# Editing an antibody Fv against an endospore appendages core domain-containing protein

Target, an endospore appendages core domain-containing protein: MMKQLNILFLTISMLFTAHQAQAMNLDLAPKGDKVLTNNTMWTIHATCHIHASSAKKTIKIHGVKNNSQVNGKSLNAGQTTSMTVYAEKTVQVTAEPGAQVSIMNLSNEAVQAVCST

Starting Fv, numbered sequentially along each chain: VH: QVQLVQSGAEVKKPGASVKVSCKASGYTSKFPNFNWVRQAPGQGLEWMGWIVASIGTANYAQKVQGRVTMTADTSTSTAYMDLRSLRSDDTAVYYCAREDVILPGGGAYYVYVWGQGTTVTVSS VL: DIVMTQTPLSLSVTPGQPASISCKSSQSLYNEDFEEELYWYLQKPGQPPQLLIYEVSNRASGVPDRFSGSGSGTDFTLKISRVEAEDVGIYYCMQAYTKYQTFGQGTKVEIK

The predicted pose of the binder on its target:
């Protein structure tokens, strides 16, 4: 008796939070979205290398739970912000314990990120 | 299409409480974020706070901190704003508002929807 | 909290003429990596507010192209290239840069 895929999405989110994991791949399909959660009891500091085409693209980030910072900008629960990405971009992420964000790719092209602690 | 329908007008005495509801329809509610904004008669807009309905996390404006509680019931897609210890200067129209990004079919685009408002009158 | 100051507070415009509303923030809303979280709303008489412009310069769905937003940092402007009777109401800017959103005082636009 199989519960729906929500558990699998939580496992993907927990890879972001695993203490031993040094890298996480994040693939944002065109018009797609992902949820990221820090399921640890520690603040995570991650560096994300974003890979996209040279055309400028908009990523919308919605703070769901607790607080995060992205390149020094605070993203509190309930806040929504937009980031422009293209080519190769480096983003510094700090996520409090339990922090959760929804990331939406508003463009027609895939955006990929590799994040490591 | 997202619509927000609020509860009806309220008349209250000073010291009482009021709870305003805001029911959302016509959307997929993965992480709905409800804002509450009020407007005293003849005055401008004043942000009161927001709630992330799916998890119940709220953030309140400093002016109303300690007197307001925002809650949500995801099973009914309804947000609530409870304002306590009412004073005459709480007389206002209370709005809920909701930010959405529409993804299916029509592509992604930004929508910000307001409820019709709820008049709360606080009089001695 | 970030204070948003609008000028003018009231504006009477001959139909078909342009209008311009200034919004100044007490702190910069600029970050090189993010869109500036500056919004414009119109509240027509007897109606709830409606979104006109999001993130400084993007028109919301259904908003006529005679409305345009511009600016950066602490200085933002809403322009109406040709005011029509349906544009009557109170215009508000709003910042969402911090977790404490704040509105400007509003600018009442009327037709002469």
């Amino acid at each position: 008796m199989m519960k729906q895929l929500n558990i699998l999405f939580l496992t993907i989110s927990m890879l972001f939070t695993a203490h031993q994991a040094q890298a996480m791949n994040l693939d944002l399909a065109p018009k797609g979205d992902k949820v990221l959660t820090n399921n640890t009891m520690w603040t995570i500091h991650a560096t994300c290398h974003i890979h996209a085409s040279s055309a400028k693209k908009t990523i919308k980030i919605h703070g769901v739970k607790n607080n995060s910072q992205v390149n020094g900008k605070s993203l509190n629960a309930g806040q929504t912000t937009s980031m422009t990405v293209y080519a190769e971009k480096t983003v510094q992420v700090t996520a409090e314990p339990g922090a959760q964000v929804s990331i939406m790719n508003l463009s027609n092209e895939a955006v990929q990120a590799v994040c490591s602690t | 299409q997202v619509q927000l329908v609020q509860s009806g007008a309220e008349v209250k005495k000073p010291g009482a409480s009021v709870k305003v509801s805001c029911k959302a329809s016509g959307y997929t509610s993965k992480f709905p974020n409800f804002n509450w904004v009020r407007q005293a008669p003849g005055q401008g807009l004043e942000w009161m706070g927001w709630i992330v309905a799916s998890i119940g996390t709220a953030n309140y404006a400093q002016k109303v901190q300690g007197r307001v509680t925002m809650t949500a019931d995801t099973s009914t897609s309804t947000a609530y704003m409870d304002l306590r210890s009412l004073r005459s200067d709480d007389t206002a129209v209370y709005y809920c508002a909701r930010e959405d990004v529409i993804l299916p079919g029509g592509g992604a685009y930004y929508v910000y929807v307001w409820g019709q408002g709820t008049t709360v009158t606080v009089s001695s | 909290d970030i204070v948003m100051t609008q000028t003018p507070l009231s504006l009477s415009v001959t139909p078909g003429q342009p209008a311009s509303i200034s919004c100044k923030s007490s702190q910069s809303l600029y970050n090189e990596d993010f869109e500036e979280e500056l919004y414009w709303y119109l509240q027509k008489p007897g109606q709830p507010p409606q979104l006109l412009i999001y993130e400084v310069s993007n028109r919301a769905s259904g908003v006529p192209d005679r409305f345009s937003g511009s600016g950066s940092g602490t200085d933002f402007t809403l322009k109406i290239s040709r005011v029509e009777a349906e544009d009557v109401g109170i215009y508000y800017c709003m910042q969402a840069y911090t977790k404490y959103q704040t509105f400007g005082q509003g600018t009442k636009v009327e037709i002469k």

All structures and outcomes here are computed predictions, and none has been confirmed by experiment.

## Trial 1: VH P32Y + W50H + A108P

VH P32Y + W50H + A108P seems to hurt predicted binding. VH Trp50 lies against target Ala77, Gly78 and Gln79 and hydrogen-bonds to the Ala77 backbone, whereas the smaller histidine keeps only Gly78. The other edited positions make little contact, so losing the broad ring is a plausible cause, though it is not tested alone.

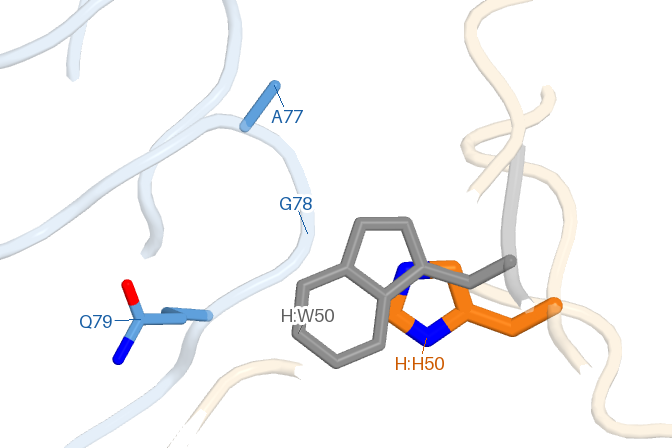
VH W50H beside target Ala77, Gly78 and Gln79, with the old side chain gray, the new one orange and target residues blue. The close-ups each come from a single predicted structure, whose polar contacts are dashed; a bond that most other predictions lack is treated as absent in the text.

## Trial 2: VH F31I + I55Y + VL K99S

VH F31I + I55Y + VL K99S brings a large decrease in predicted binding. Beforehand, VH Phe31 rests on target Val35, Val64 and Ser102, VH Ile55 on target Val64 and Lys65, and VL Lys99 on target Asn76 and Gln79. The variant cannot be placed reliably, so its new contacts are unknown.

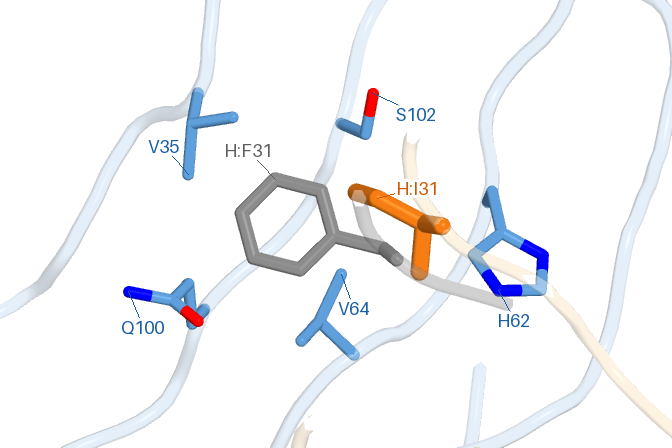
VH F31I near target Val35, Val64 and Ser102.

## Trial 3: VH I55T + V101I + VL E35P

VH I55T + V101I + VL E35P is a predicted setback, and its position on the target is uncertain. Originally, VH Val101 meets target Lys60 and Met104, and VL Glu35 pairs backbone to backbone with target Ser82. Proline, rigid and lacking an amide hydrogen, could disturb that pairing, but any of the edits may contribute.

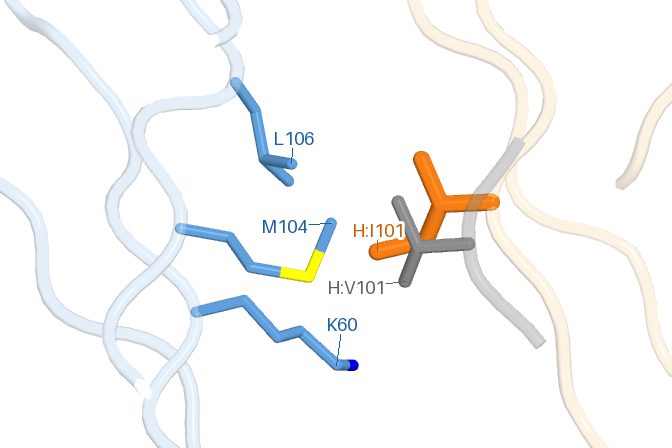
VH V101I near target Lys60, Met104 and Leu106.

## Trial 4: VL F34Y

As far as modelled binding goes, VL F34Y is detrimental. VL Phe34 nestles among target Val70, Lys73, Thr81 and Met83. This largely nonpolar site may not accommodate an added hydroxyl, although no dependable structure of the variant emerges to show it.

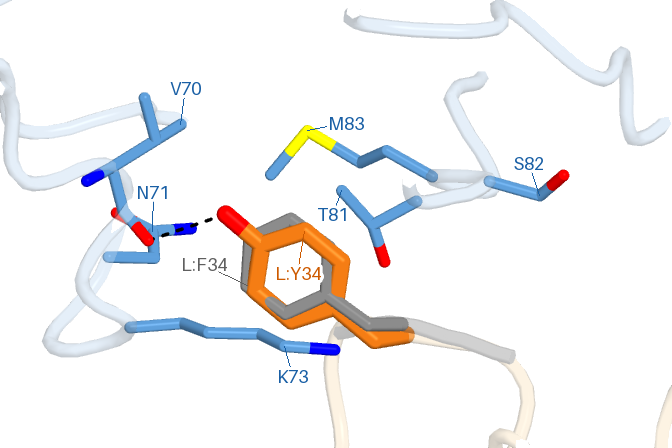
VL F34Y among target Val70, Lys73, Thr81 and Met83.

## Trial 5: VH Y110E + VL N31Y + Q101Y

The prediction for VH Y110E + VL N31Y + Q101Y is a large gain, making this the best design so far. VH Glu110 keeps the tyrosine's contact with target Lys60 and adds a salt bridge. Where VL Asn31 only grazed the target, Tyr31 lies along target Asn71, Gly72 and Lys73, hydrogen-bonding to the backbones of Asn71 and Lys73. Meanwhile VL Asp33 lets go of Asn71.

VL Tyr101 merely brushes target Gly78, so the other two edits look more influential, but their shares cannot be separated.

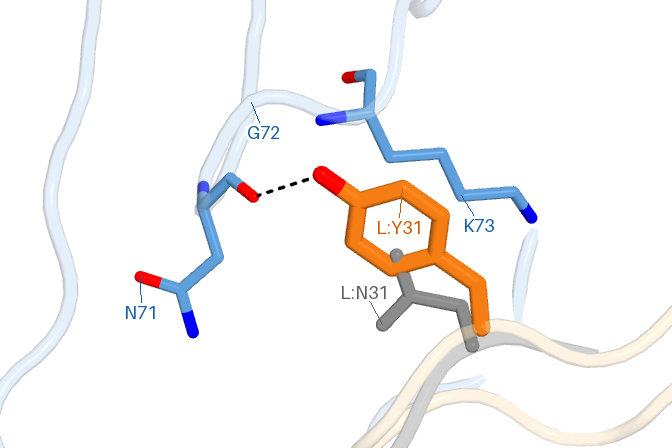
VL N31Y beside target Asn71, Gly72 and Lys73.

## Trial 6: VL E37G + E55D

If VL E37G + E55D is introduced, binding is expected to weaken. VL Asp55 keeps the hydrogen bond to target Ser82 but loses the salt bridge to target Lys60, probably because aspartate is one carbon shorter than glutamate. Glycine at VL 37 also gives up light contact with target Thr80, Thr81 and Ser82.

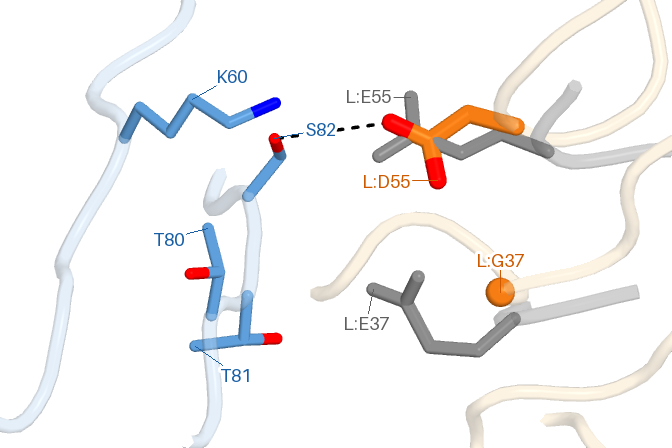
VL E37G + E55D near target Lys60, Thr80, Thr81 and Ser82.

## Trial 7: VL E55I

VL E55I appears to hurt modelled binding. Isoleucine can form neither the salt bridge to target Lys60 nor the side-chain hydrogen bond to target Ser82. New hydrogen bonds elsewhere in VL do not compensate, suggesting that this position needs glutamate's charge and reach.

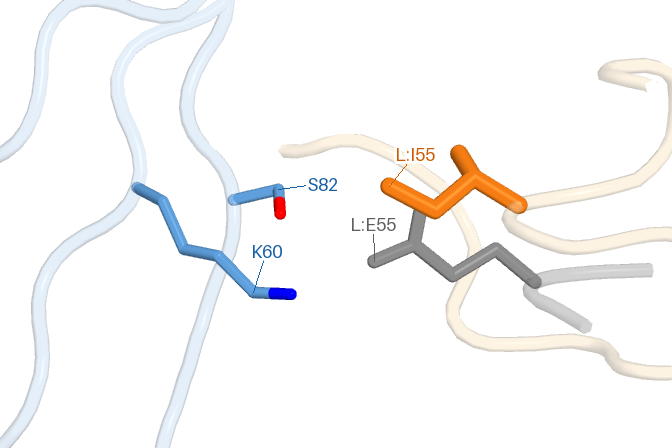
VL E55I near target Lys60 and Ser82.

## Trial 8: VH I55T

VH I55T increases predicted binding and is carried forward. VH Ile55 sits against target Val64 and Lys65, while threonine only skims Val64, so the contacts do not explain the gain. The same edit was part of the losing combination in trial 3, a reminder that a group's outcome need not apply to each member.

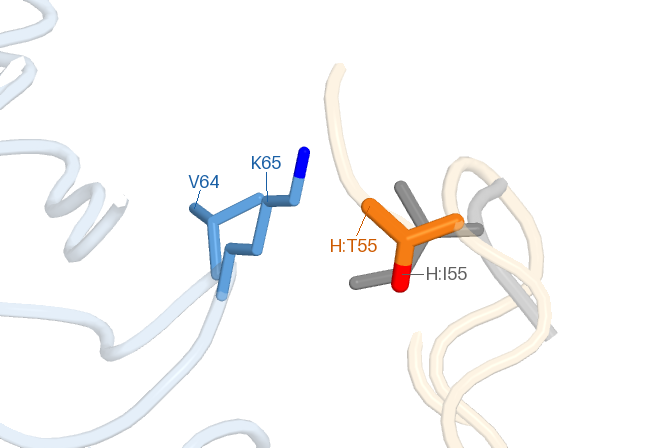
VH I55T beside target Val64 and Lys65.

## Trial 9: VH F31Q + VL A96I

VH F31Q + VL A96I amounts to a computed setback. VH Gln31 keeps target Val64 but loses Val35 and Ser102, while VL Ile96, like the alanine before it, hardly reaches the target. A flexible, polar side chain probably covers this valine-rich patch less well than a phenyl ring.

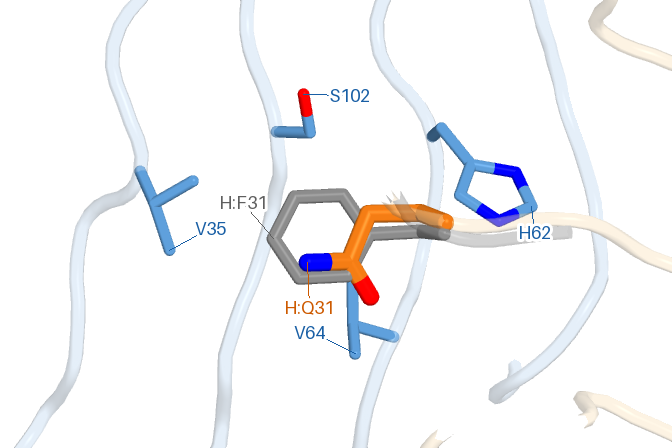
VH F31Q near target Val35, His62, Val64 and Ser102.

## Trial 10: VH P104Q + VL Y31N

For predicted binding, VH P104Q + VL Y31N is strongly detrimental. Restoring asparagine at VL 31 removes the backbone hydrogen bonds and close packing with target Asn71 and Lys73. VH Gln104 also loses the proline's contact with target Lys31, so either edit could be responsible.

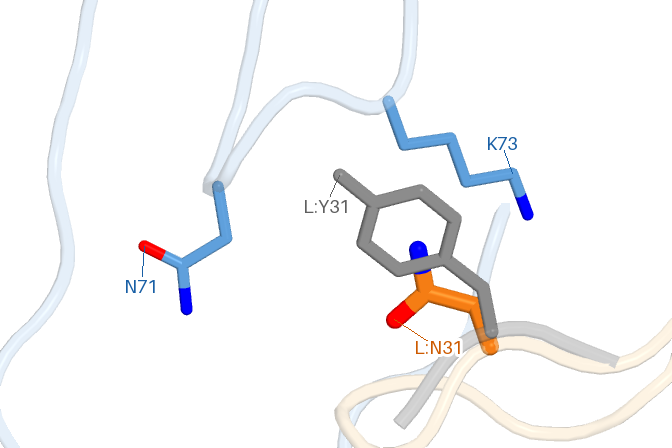
VL Y31N near target Asn71 and Lys73, with the old binder laid onto the new pose.

## Trial 11: VH F31I + V101A + VL D33Y

The computed result for VH F31I + V101A + VL D33Y is a large loss. The edits remove the VH Phe31 ring, shorten VH Val101 beside target Lys60, and erase the charge that pairs VL Asp33 with target Lys89. The resulting complex is too uncertain to show which matters most.

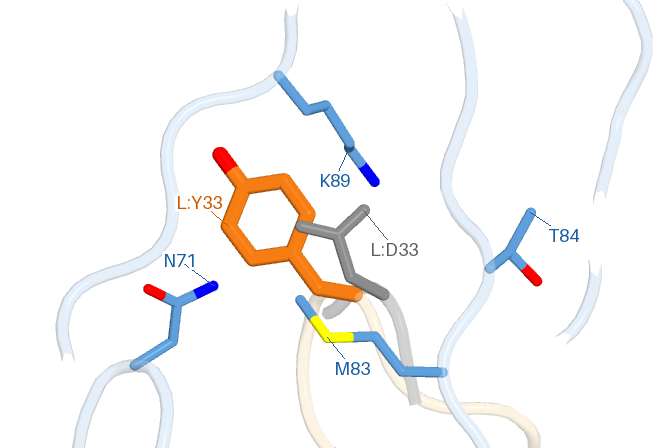
VL D33Y near target Asn71, Met83, Thr84 and Lys89.

## Trial 12: VH K30T + Y112W + VL Y31E

With VH K30T + Y112W + VL Y31E in place, binding is predicted to weaken. VL Glu31 forms a salt bridge with target Lys73 but gives up the tyrosine's packing and backbone hydrogen bonds. VH Thr30 loses the lysine's salt bridge to target Asp33, and VH 112 makes no lasting contact either way. The new charge pair apparently cannot offset these losses.

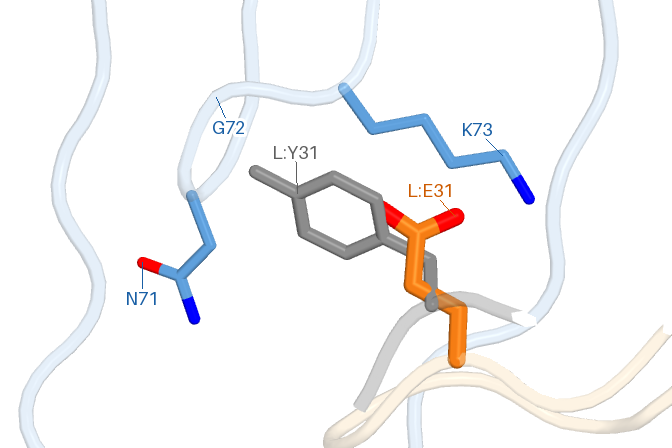
VL Y31E beside target Asn71, Gly72 and Lys73.

## Trial 13: VH Y109H + VL Y31N

VH Y109H + VL Y31N seems to hurt predicted binding badly. Neither residue at VH 109 holds a target contact, whereas VL Asn31 again loses the grip on target Asn71 and Lys73. Together with trials 10 and 12, this points to VL Tyr31 as an anchor, although it is never edited alone.

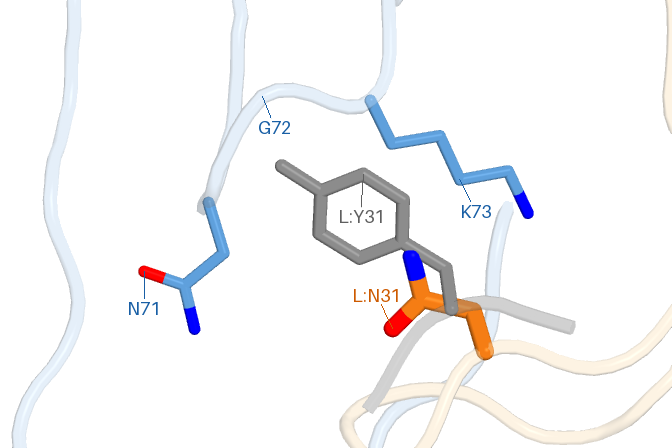
VL Y31N beside target Asn71, Gly72 and Lys73.

## Trial 14: VH L103P

VH L103P makes essentially no change to predicted binding and is not kept. Leucine and proline both lean on target Met104, so either nonpolar side chain seems adequate here.

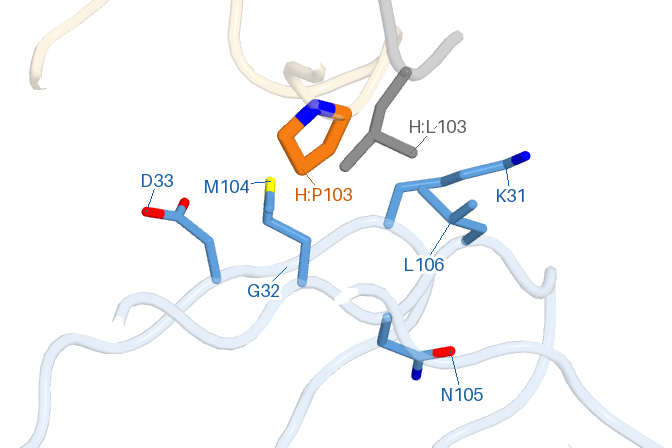
VH L103P near target Lys31, Asp33, Met104 and Leu106.

## Trial 15: VH T55E + VL E35I

VH T55E + VL E35I is a predicted improvement and is kept. VH Glu55 regains close contact with target Val64 and Lys65, and its charge may suit the lysine, though no salt bridge appears. VL Ile35 preserves the packing and backbone hydrogen bond with target Ser82, and its beta-branched shape may favor an extended backbone. Neither edit can be credited alone.

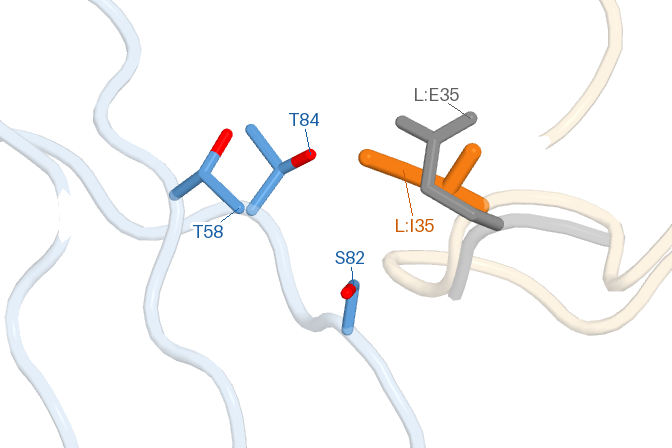
VL E35I near target Thr58, Ser82 and Thr84.

## The final design

The best design overall comes from trial 15 and is predicted to bind far better than the start. It carries VH I55E + Y110E and VL N31Y + E35I + Q101Y.

Final Fv: VH: QVQLVQSGAEVKKPGASVKVSCKASGYTSKFPNFNWVRQAPGQGLEWMGWIVASEGTANYAQKVQGRVTMTADTSTSTAYMDLRSLRSDDTAVYYCAREDVILPGGGAYEVYVWGQGTTVTVSS VL: DIVMTQTPLSLSVTPGQPASISCKSSQSLYYEDFIEELYWYLQKPGQPPQLLIYEVSNRASGVPDRFSGSGSGTDFTLKISRVEAEDVGIYYCMQAYTKYYTFGQGTKVEIK

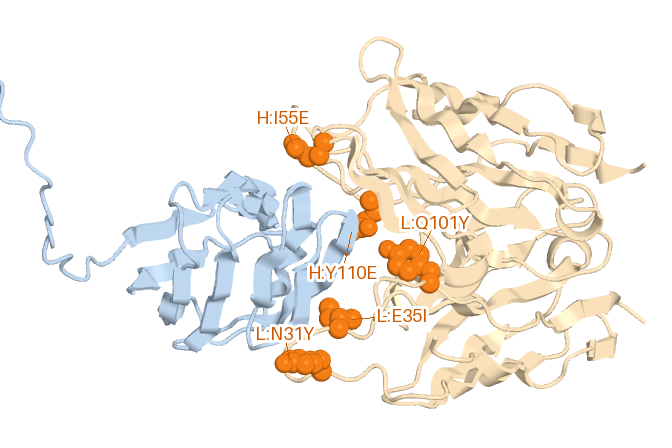
The whole final complex, with the target pale blue, the binder pale orange and side chains that differ from the start as orange spheres.

## What this target wants from a binder

The predictions favor aromatic side chains matched to their sites. Tyrosine at VL 31 combines packing with hydrogen bonds to the target backbone at Asn71 and Lys73. Phenylalanine suits the more nonpolar patches, with VL 34 on target Val70 and Met83 and VH 31 on target Val35 and Val64. Tryptophan at VH 50 covers target Gly78 and Gln79. Of these positions, only VL 34 is tested alone.

They also favor complementary charges: glutamates at VL 55 and VH 110 around target Lys60 and, more tentatively, VL Asp33 opposite target Lys89 and VH Lys30 opposite target Asp33. There is more freedom at VH 55, which accepts threonine or glutamate, at VH 103, which accepts leucine or proline, and at VL 35, where glutamate and isoleucine both keep the backbone pairing with target Ser82.

The modelled results argue against replacing the aromatic anchors with smaller residues, adding a hydroxyl at VL 34, shortening or neutralizing VL Glu55 and, less certainly, placing proline at VL 35.